# Reshaping a nanobody against a TOBE domain-containing protein

Our target is a TOBE domain-containing protein from Marinilabiliaceae: MNKIPAKIINITTSGGIALVDLETGGCSLSALIVDAEELPVWLSPGADVLAVFKESELSIAVRLSGKISLRNRFPCKVTNINLGELLSVVELRFGSFTIHSAITTRSVKSLELEIGTEVTALIKANEISLIKQTESGKRKAENGKRKTESGKRKAESGKRKTESGKRKAEDGRKGGRVTR

Our starting binder is a nanobody, with residues numbered sequentially along each chain: QVQLVESGGGSVQAGGSLRLSCAASGYTSSINRVGWFRQAPGKEREGVAALNADDGDTYYADSVKGRFTVSLDNAKNTVYLQMNSLKPEDTALYYCAAGKYSGTATIIEEFYDYWGQGTQVTVSA

Computed backbone of the complex, before any changes:
């Protein structure tokens, strides 16, 4: 499970759907929330959140050109490749963050991926979940990162104390994925 | 090989405007990511604005949103940075940069392969 910190810039709502625009480390990020008739109070412009997404939903493109409907396109470099027989896990550097993409080993070969390869990591806005950073125990979401967080409070991986908003923000997304 | 040459720097009073230009030459047909960076004395270089030429996607640093606009004139192979409502904090050496590969507009330096020499912008109080 990938987790990266982000800041909410804007929220647009229509018909029970919320489009959340975020920024993270010099890039734009979008999350689409279904069943968003009543958003939790913490889901507001200016809030610091964690963007959470599965390794199996993160795609890789090499020398992407033209237009594509995938809203989240992260400039990355390959830092490690864990080759399996059929499935491989590619470790990527995205700014100061480490993220992982699980793709077929055939794709690793056809894309000619190796350590140092520049890639675009892709994920649809509806595959991003948002969770609240807690105030009292404000822990760093430090799965694989720590350098810029030296001044931050502690943050634990996993669930938060104030989970009502977290559950609303992610339930519709987790159950709705069909493109795998 | 791509070469980038900035121009349009100078001195201006706070609240004023400048437009920076960056002329691109060489093998420019493969470039679709362009950006502006700046470095103030004694500070690290920071990203200012970025543009993806394929889809027009842009990204701006928080410190310049609403005041600066990045654009591209394909006919002239020239990148512009329109700077309005200038502040003394905008004083820096401004660099034009270009990347080989497509992707989201980003101000992460790692994704820029070609760099200009820089043009000085000085904003007086």
């Amino acid at each position: 499970m990938n987790k990266i910190p982000a800041k909410i810039i804007n929220i647009t709502t229509s018909g029970g759907i919320a489009l959340v625009d975020l920024e993270t480390g010099g890039c734009s990020l979008s999350a689409l929330i279904v069943d968003a008739e009543e958003l939790p109070v913490w889901l507001s412009p200016g809030a610091d959140v964690l963007a959470v997404f599965k390794e199996s939903e993160l795609s890789i493109a090499v020398r992407l050109s033209g237009k594509i409907s995938l809203r989240n396109r992260f400039p990355c470099k390959v830092t490690n490749i864990n080759l399996g027989e059929l499935l491989s896990v590619v470790e990527l550097r995205f700014g100061s963050f480490t993220i992982h993409s699980a793709i077929t080993t055939r794709s690793v070969k056809s894309l000619e991926l190796e350590i140092g390869t520049e890639v675009t990591a892709l994920i649809k806005a509806n595959e991003i979940s948002l969770i609240k950073q807690t105030e009292s125990g404000k822990r760093k979401a430090e799965n694989g990162k720590r350098k810029t967080e030296s001044g931050k409070r502690k943050a634990e991986s996993g669930k938060r104390k104030t989970e009502s908003g977290k559950r609303k923000a992610e339930d519709g997304r987790k159950g709705g994925r069909v493109t795998r | 090989q791509v070469q980038l040459v900035e121009s349009g720097g100078g001195s201006v009073q706070a609240g004023g405007s400048l437009r920076l230009s960056c002329a691109a030459s060489g093998y420019t047909s493969s470039i679709n990511r362009v950006g502006w960076f700046r470095q103030a004395p004694g500070k690290e270089r920071e990203g200012v604005a970025a543009l993806n030429a394929d889809d027009g996607d842009t990204y701006y640093a928080d410190s310049v949103k609403g005041r600066f606009t990045v654009s591209l004139d394909n006919a002239k192979n020239t990148v512009y940075l329109q700077m309005n409502s200038l502040k003394p904090e905008d004083t820096a050496l401004y660099y034009c940069a270009a990347g080989k590969y497509s992707g989201t507009a980003t101000i992460i330096e790692e994704f820029y392969d070609y760099w200009g020499q820089g043009t000085q912008v000085t904003v007086s109080a």

Every structure and every effect on binding here is a computer's prediction about the interface, and none has been measured.

## 1. Glu110Asp

We begin with Glu110Asp, in the binder's CDR3 loop, and get a poorer predicted binder than the starting design. Glu110 rests against the target's Lys77 and forms salt bridges with both Lys77 and Arg93. Aspartate keeps the charge but is one carbon shorter, so it may struggle to reach those partners. The variant has no reliably predicted placement on the target, which leaves that explanation an inference.

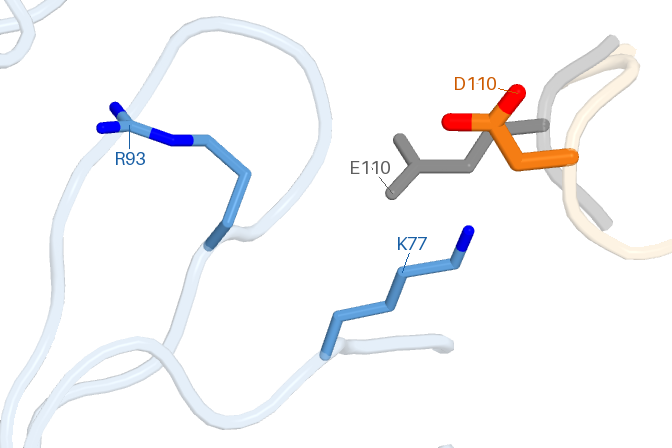
Glu110Asp beside target Lys77 and Arg93, with the old side chain in gray, the new one in orange and the target's residues in blue. In every panel, a dashed line is a polar contact in that particular model; only those that persist from model to model count as bonds in the text.

## 2. Thr106Met

Thr106Met, also in CDR3, scores below the starting design. The threonine hydrogen-bonds to the backbone of target Gly26 and leans on Pro75. Methionine has no hydroxyl to offer that backbone, and it needs more room. Either could matter, though we have no dependable arrangement of the new complex to inspect.

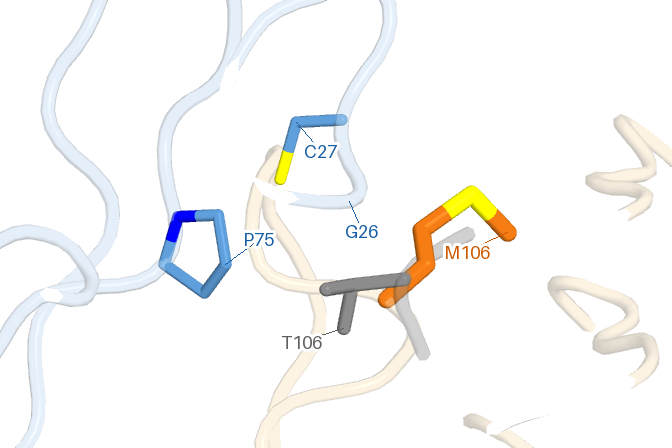
Thr106Met laid onto the earlier design's pose, with target Gly26, Cys27 and Pro75.

## 3. Ala105Phe

Move one position back in CDR3, to Ala105Phe, and we have a poorer predicted binder. The alanine only grazes target Gly26, and with phenylalanine the binder's position becomes uncertain. You might read so light a contact as space waiting to be filled, but a large, rigid ring may not fit this stretch of loop.

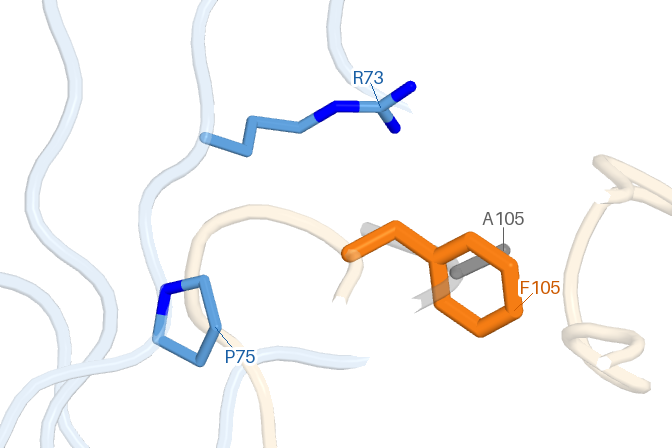
Ala105Phe laid onto the earlier design's pose, with target Arg73 and Pro75.

## 4. Tyr59Thr

Now we turn to CDR2, where Tyr59Thr scores below the starting design. The tyrosine lies across target Glu23, Gly26 and Cys27, and hydrogen-bonds to Glu23. No trustworthy placement emerges for the threonine variant. It still has a hydroxyl, but on a much shorter side chain that probably cannot cover the same surface.

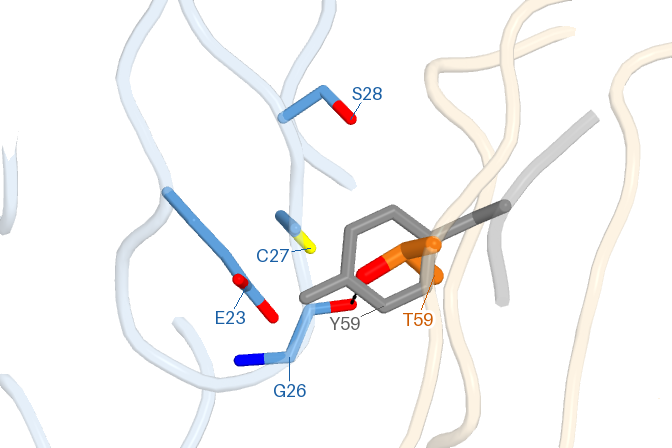
Tyr59Thr with target Glu23, Gly26, Cys27 and Ser28.

## 5. Phe111Gly

Back in CDR3, Phe111Gly gives a better predicted binder and becomes the current lead. Phenylalanine lies against target Pro75, Cys76 and Lys77, whereas glycine just brushes Pro75.

So why would less contact help? Notice that the binder shifts on the target. Its Tyr59 now reaches target Ser28, its Ser102 hydrogen-bonds to target Arg73, and its Thr104 bonds to the backbone of target Arg71. In exchange, binder Asp55 loses its salt bridge to Arg73, and binder Glu110 stops resting against Lys77. Removing the side chain plausibly lets CDR3 settle into a better overall fit.

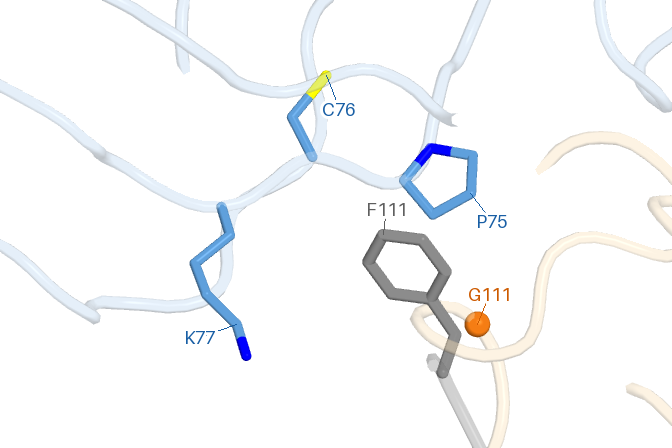
Phe111Gly with target Pro75, Cys76 and Lys77.

## 6. Tyr101Asn + Ile108Val

This design pairs two CDR3 replacements, Tyr101Asn + Ile108Val, and scores far below the current lead. Binder Tyr101 sits against target Arg63, while binder Ile108 nestles among target Gly26, Pro75, Phe94 and Gly95. Both replacements remove nonpolar surface, and the complex is no longer predicted with any assurance. Because they arrive together, we cannot say whether one or both are responsible.

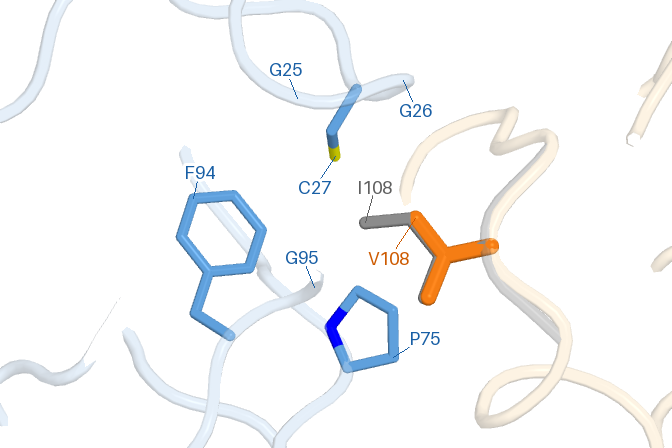
Ile108Val laid onto the earlier design's pose, with target residues including Gly26, Pro75, Phe94 and Gly95.

## 7. Thr106Tyr

With Thr106Tyr, we get a much poorer predicted binder. In the current lead, the threonine hydrogen-bonds to the backbone of target Gly26 and fits against Cys27 and Pro75. Tyrosine has a hydroxyl too, but at the far end of a bulky ring, and the variant finds no convincing position. Taken with methionine, this suggests that space here is tight.

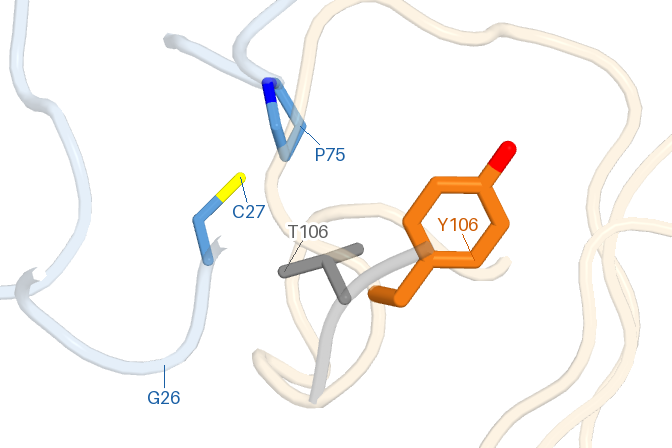
Thr106Tyr laid onto the earlier design's pose, with target Gly26, Cys27 and Pro75.

## 8. Ala105Leu

Ala105Leu scores well below the current lead, a large drop. The alanine now makes only glancing contact with target Cys27 and Ser28, and the leucine variant cannot be placed reliably. Those faint contacts do little to explain the result. Still, leucine and phenylalanine point the same way: this part of CDR3 seems to prefer a small side chain.

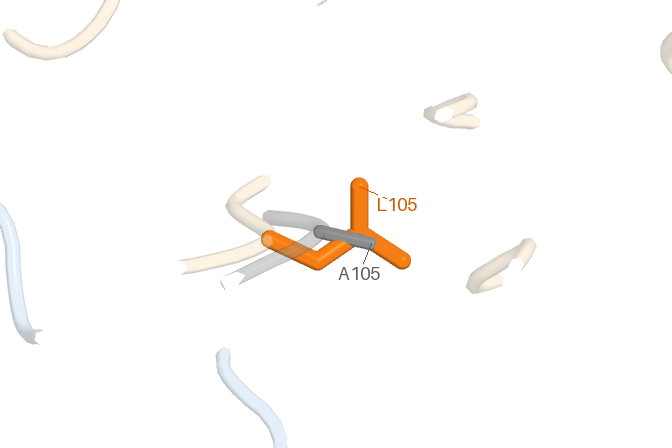
Ala105Leu laid onto the earlier design's pose, with no target residue close enough to be drawn.

## 9. Gly111Val

Put a side chain back with Gly111Val, and the design is a far poorer predicted binder. Glycine hardly meets target Pro75, so there is little direct contact to lose, yet valine leaves the binding arrangement in doubt. Since glycine also outdoes phenylalanine, its lack of bulk or its backbone freedom may be what suits this position.

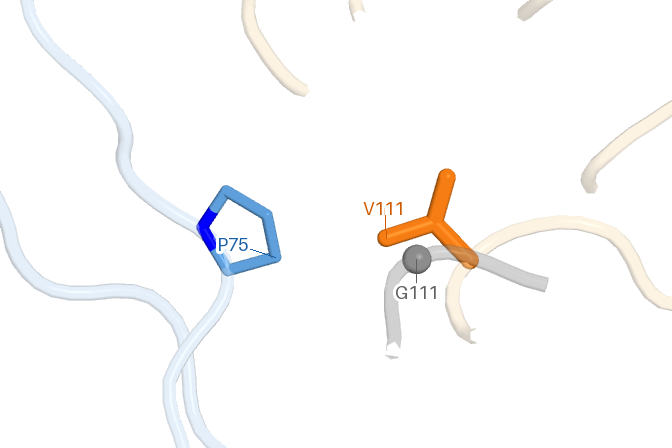
Gly111Val beside target Pro75.

## 10. Ile107Gln

Next comes Ile107Gln, in CDR3, which scores far below the current lead. The isoleucine rests on target Gly26, and the two residues share a hydrogen bond between their backbones. Glutamine could in principle make that same bond, but this design has no dependable placement. Perhaps the branched, nonpolar side chain helps hold the backbone in position, which a flexible, polar one does less well.

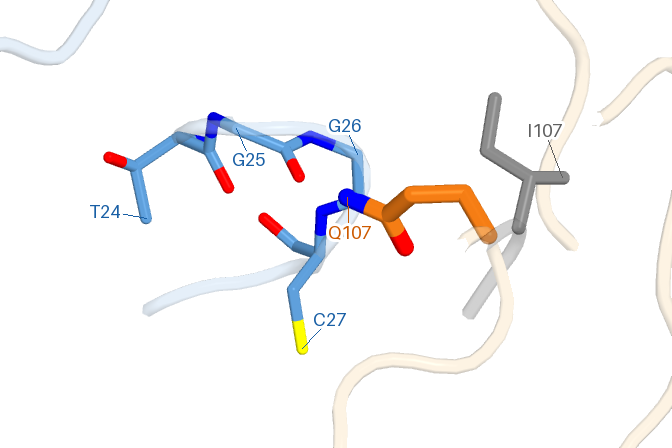
Ile107Gln laid onto the earlier design's pose, with target Thr24, Gly25, Gly26 and Cys27.

## 11. Tyr59Thr

Here Tyr59Thr is made in the current lead, with its Gly111, and it is again a poorer predicted binder. The tyrosine now covers target Glu23, Gly26, Cys27 and Ser28, without its earlier hydrogen bond to Glu23. Threonine once more leaves the complex uncertain. Seeing this in both backgrounds suggests that the ring's broad surface matters more than that particular bond.

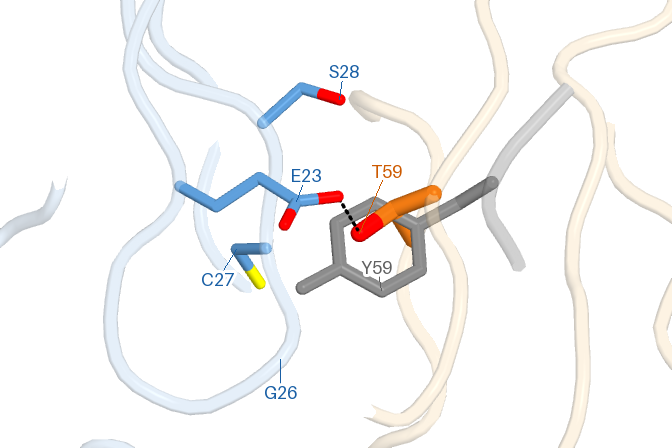
Tyr59Thr in the Gly111 background, with target Glu23, Gly26, Cys27 and Ser28.

## 12. Tyr59Arg

At the same position, Tyr59Arg scores below the current lead. You could imagine arginine pairing with the negative charge of target Glu23, but no reliable structure emerges to support that idea. A long, flexible side chain is apparently a poor substitute for a flat ring spread over Glu23 and target residues 26 to 28.

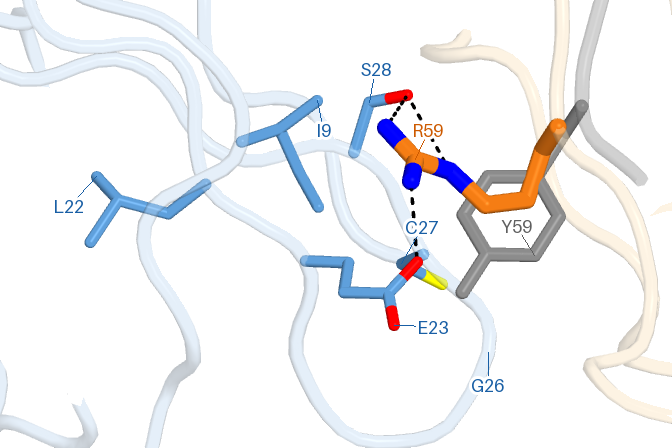
Tyr59Arg with target residues including Glu23, Gly26, Cys27 and Ser28.

## 13. Thr106Glu

Thr106Glu makes a much poorer predicted binder, and where it would sit is unclear. Remember that the threonine hydrogen-bonds to the backbone of target Gly26, close against Cys27 and Pro75. Glutamate is longer, normally cannot donate a hydrogen bond from its side chain, and carries a charge that is costly to bury. Like methionine and tyrosine, it probably asks for more room than there is.

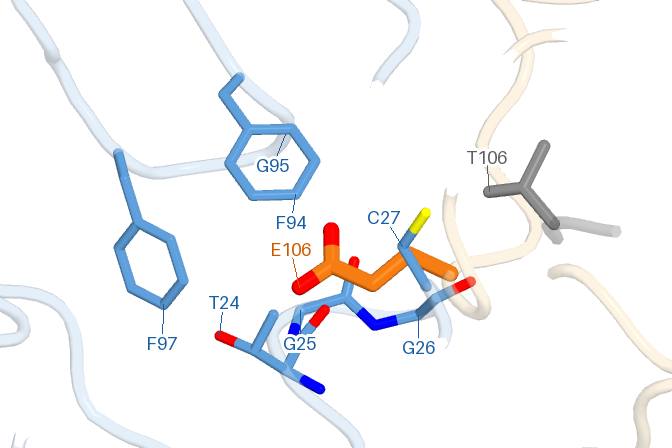
Thr106Glu laid onto the earlier design's pose, with target residues including Gly26, Cys27, Phe94 and Gly95.

## 14. Asp55Gln

In CDR2, Asp55Gln scores about level with the current lead, so we keep the aspartate. In the current lead it forms a salt bridge with target Arg71. Glutamine instead lies along Arg71 and Arg73, and hydrogen-bonds to Arg73.

Nearby, binder Asp54 gains a salt bridge to Arg73, and the backbone of binder Thr58 bonds to target Ser28. Meanwhile, the binder's Tyr59, Thr104 and Ile108 lose contact with the target's Ser28, Cys27 and Gly26, respectively. The gains and losses appear to cancel.

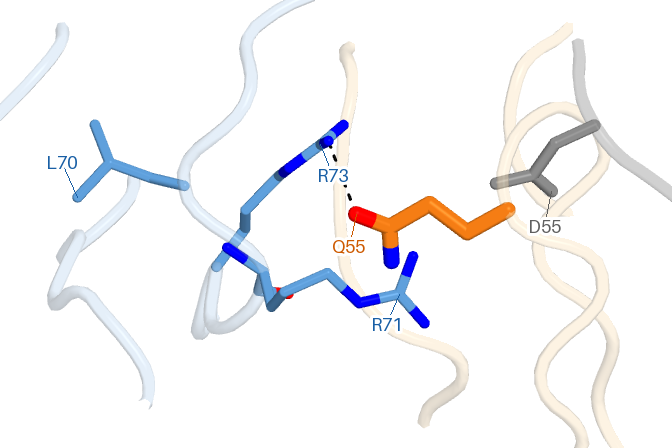
Asp55Gln with target Leu70, Arg71 and Arg73.

## 15. Thr106Ser

Thr106Ser is a far better predicted binder, and we carry it forward as the current lead. Serine does just what threonine does: it hydrogen-bonds to the backbone of target Gly26 and fits against Cys27 and Pro75. The contacts alone therefore don't explain the gain. The chemical difference is one methyl group, and removing it may ease crowding while preserving the hydroxyl. That would agree with the results for all three larger replacements here.

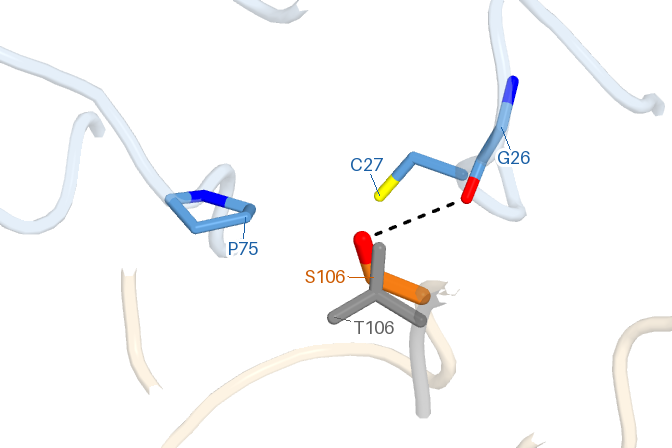
Thr106Ser with target Gly26, Cys27 and Pro75.

## 16. Thr104Ser

Two positions earlier in CDR3, Thr104Ser scores above the current lead and takes its place. Serine keeps the threonine's hydrogen bonds to the backbones of target Arg71 and Arg73, including the one running from backbone to backbone with Arg73. It gives up contact with target Cys27 and Ser28, but the backbone of binder Ala105 gains a hydrogen bond to Ser28. Losing the methyl group may let the loop draw closer to that target strand.

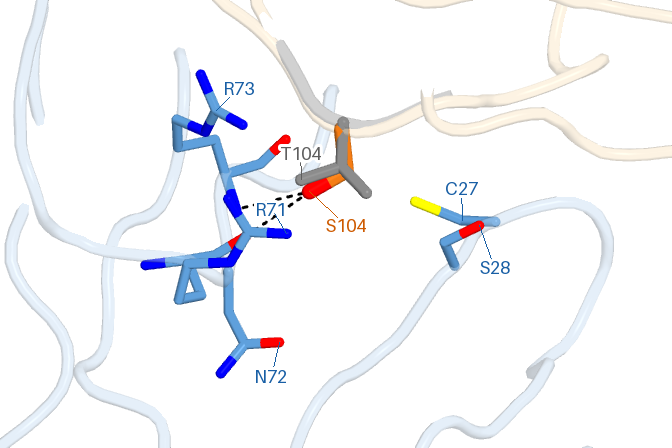
Thr104Ser with target Cys27, Ser28, Arg71, Asn72 and Arg73.

## 17. Tyr59Phe + Gly103Phe

Combining Tyr59Phe + Gly103Phe gives a better predicted binder, and both replacements enter the current lead. In CDR2, Phe59 loses the hydrogen bond that tyrosine now makes to the backbone of target Gly26, but keeps the ring over Glu23, Gly26 and Cys27 and also reaches Ser28. In CDR3, Gly103 only skims target Arg73, whereas Phe103 lies against target Phe74, Pro75 and Thr120.

The backbones of binder Ser102 and Gly111 also gain hydrogen bonds, to target Thr120 and Glu118 respectively. The added nonpolar contact is a plausible benefit, but neither replacement is tested alone, so the credit belongs to the pair.

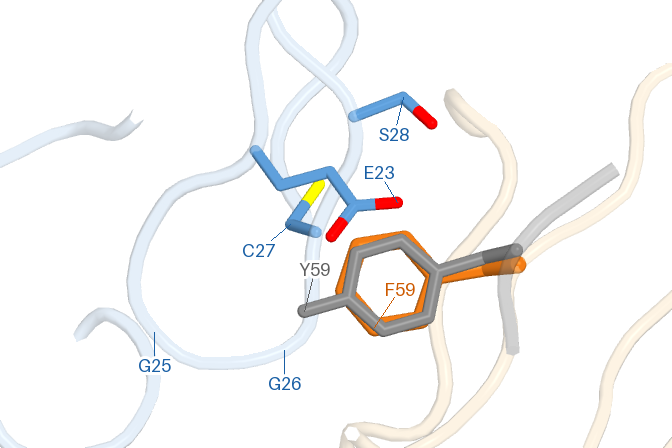
Tyr59Phe with target Glu23, Gly25, Gly26, Cys27 and Ser28.

## What this target wants

Our best design carries Tyr59Phe + Gly103Phe + Thr104Ser + Thr106Ser + Phe111Gly. It is a far better predicted binder than the starting design, and its interface is modelled with confidence.

Here is its sequence: QVQLVESGGGSVQAGGSLRLSCAASGYTSSINRVGWFRQAPGKEREGVAALNADDGDTFYADSVKGRFTVSLDNAKNTVYLQMNSLKPEDTALYYCAAGKYSFSASIIEEGYDYWGQGTQVTVSA

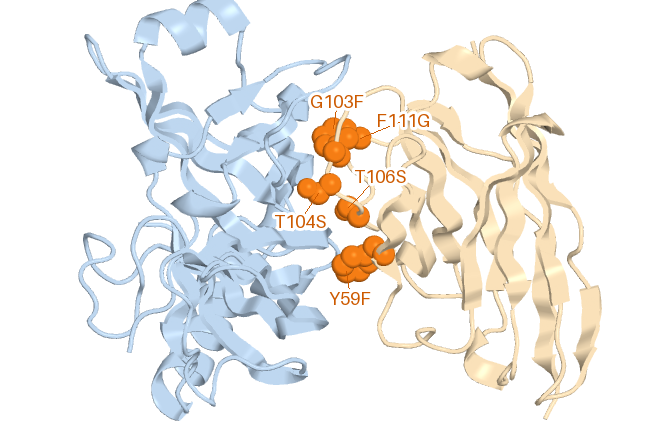
The whole final complex, with the target in pale blue, the binder in pale orange and the side chains that differ from the start as orange spheres.

The predictions favor a CDR3 that lies close to the target's backbone, with small side chains at its center. That means serines at binder positions 104 and 106, bonding to the target's backbone at Arg71, Arg73 and Gly26, and alanine between them beside target Ser28. Binder Ser102 adds bonds to target Leu64, Arg73 and Thr120, while position 111 does best as glycine.

Around that center, they favor aromatic and nonpolar surfaces. The binder has a ring at 59 over target Glu23 and residues 26 to 28, and Ile107 against target Gly26. Its Tyr101 beside target Arg63, Phe103 over target Pro75 and Ile108 against target Phe94 also carry the interface, though each is tested only as part of a pair.

Charge gives a mixed picture: glutamate is preferred to aspartate at binder position 110, near target Lys77, while position 55 tolerates a neutral glutamine. What the predictions steer us away from is losing the ring at 59, putting a polar glutamine at 107, and adding bulk at 105, 106 or 111.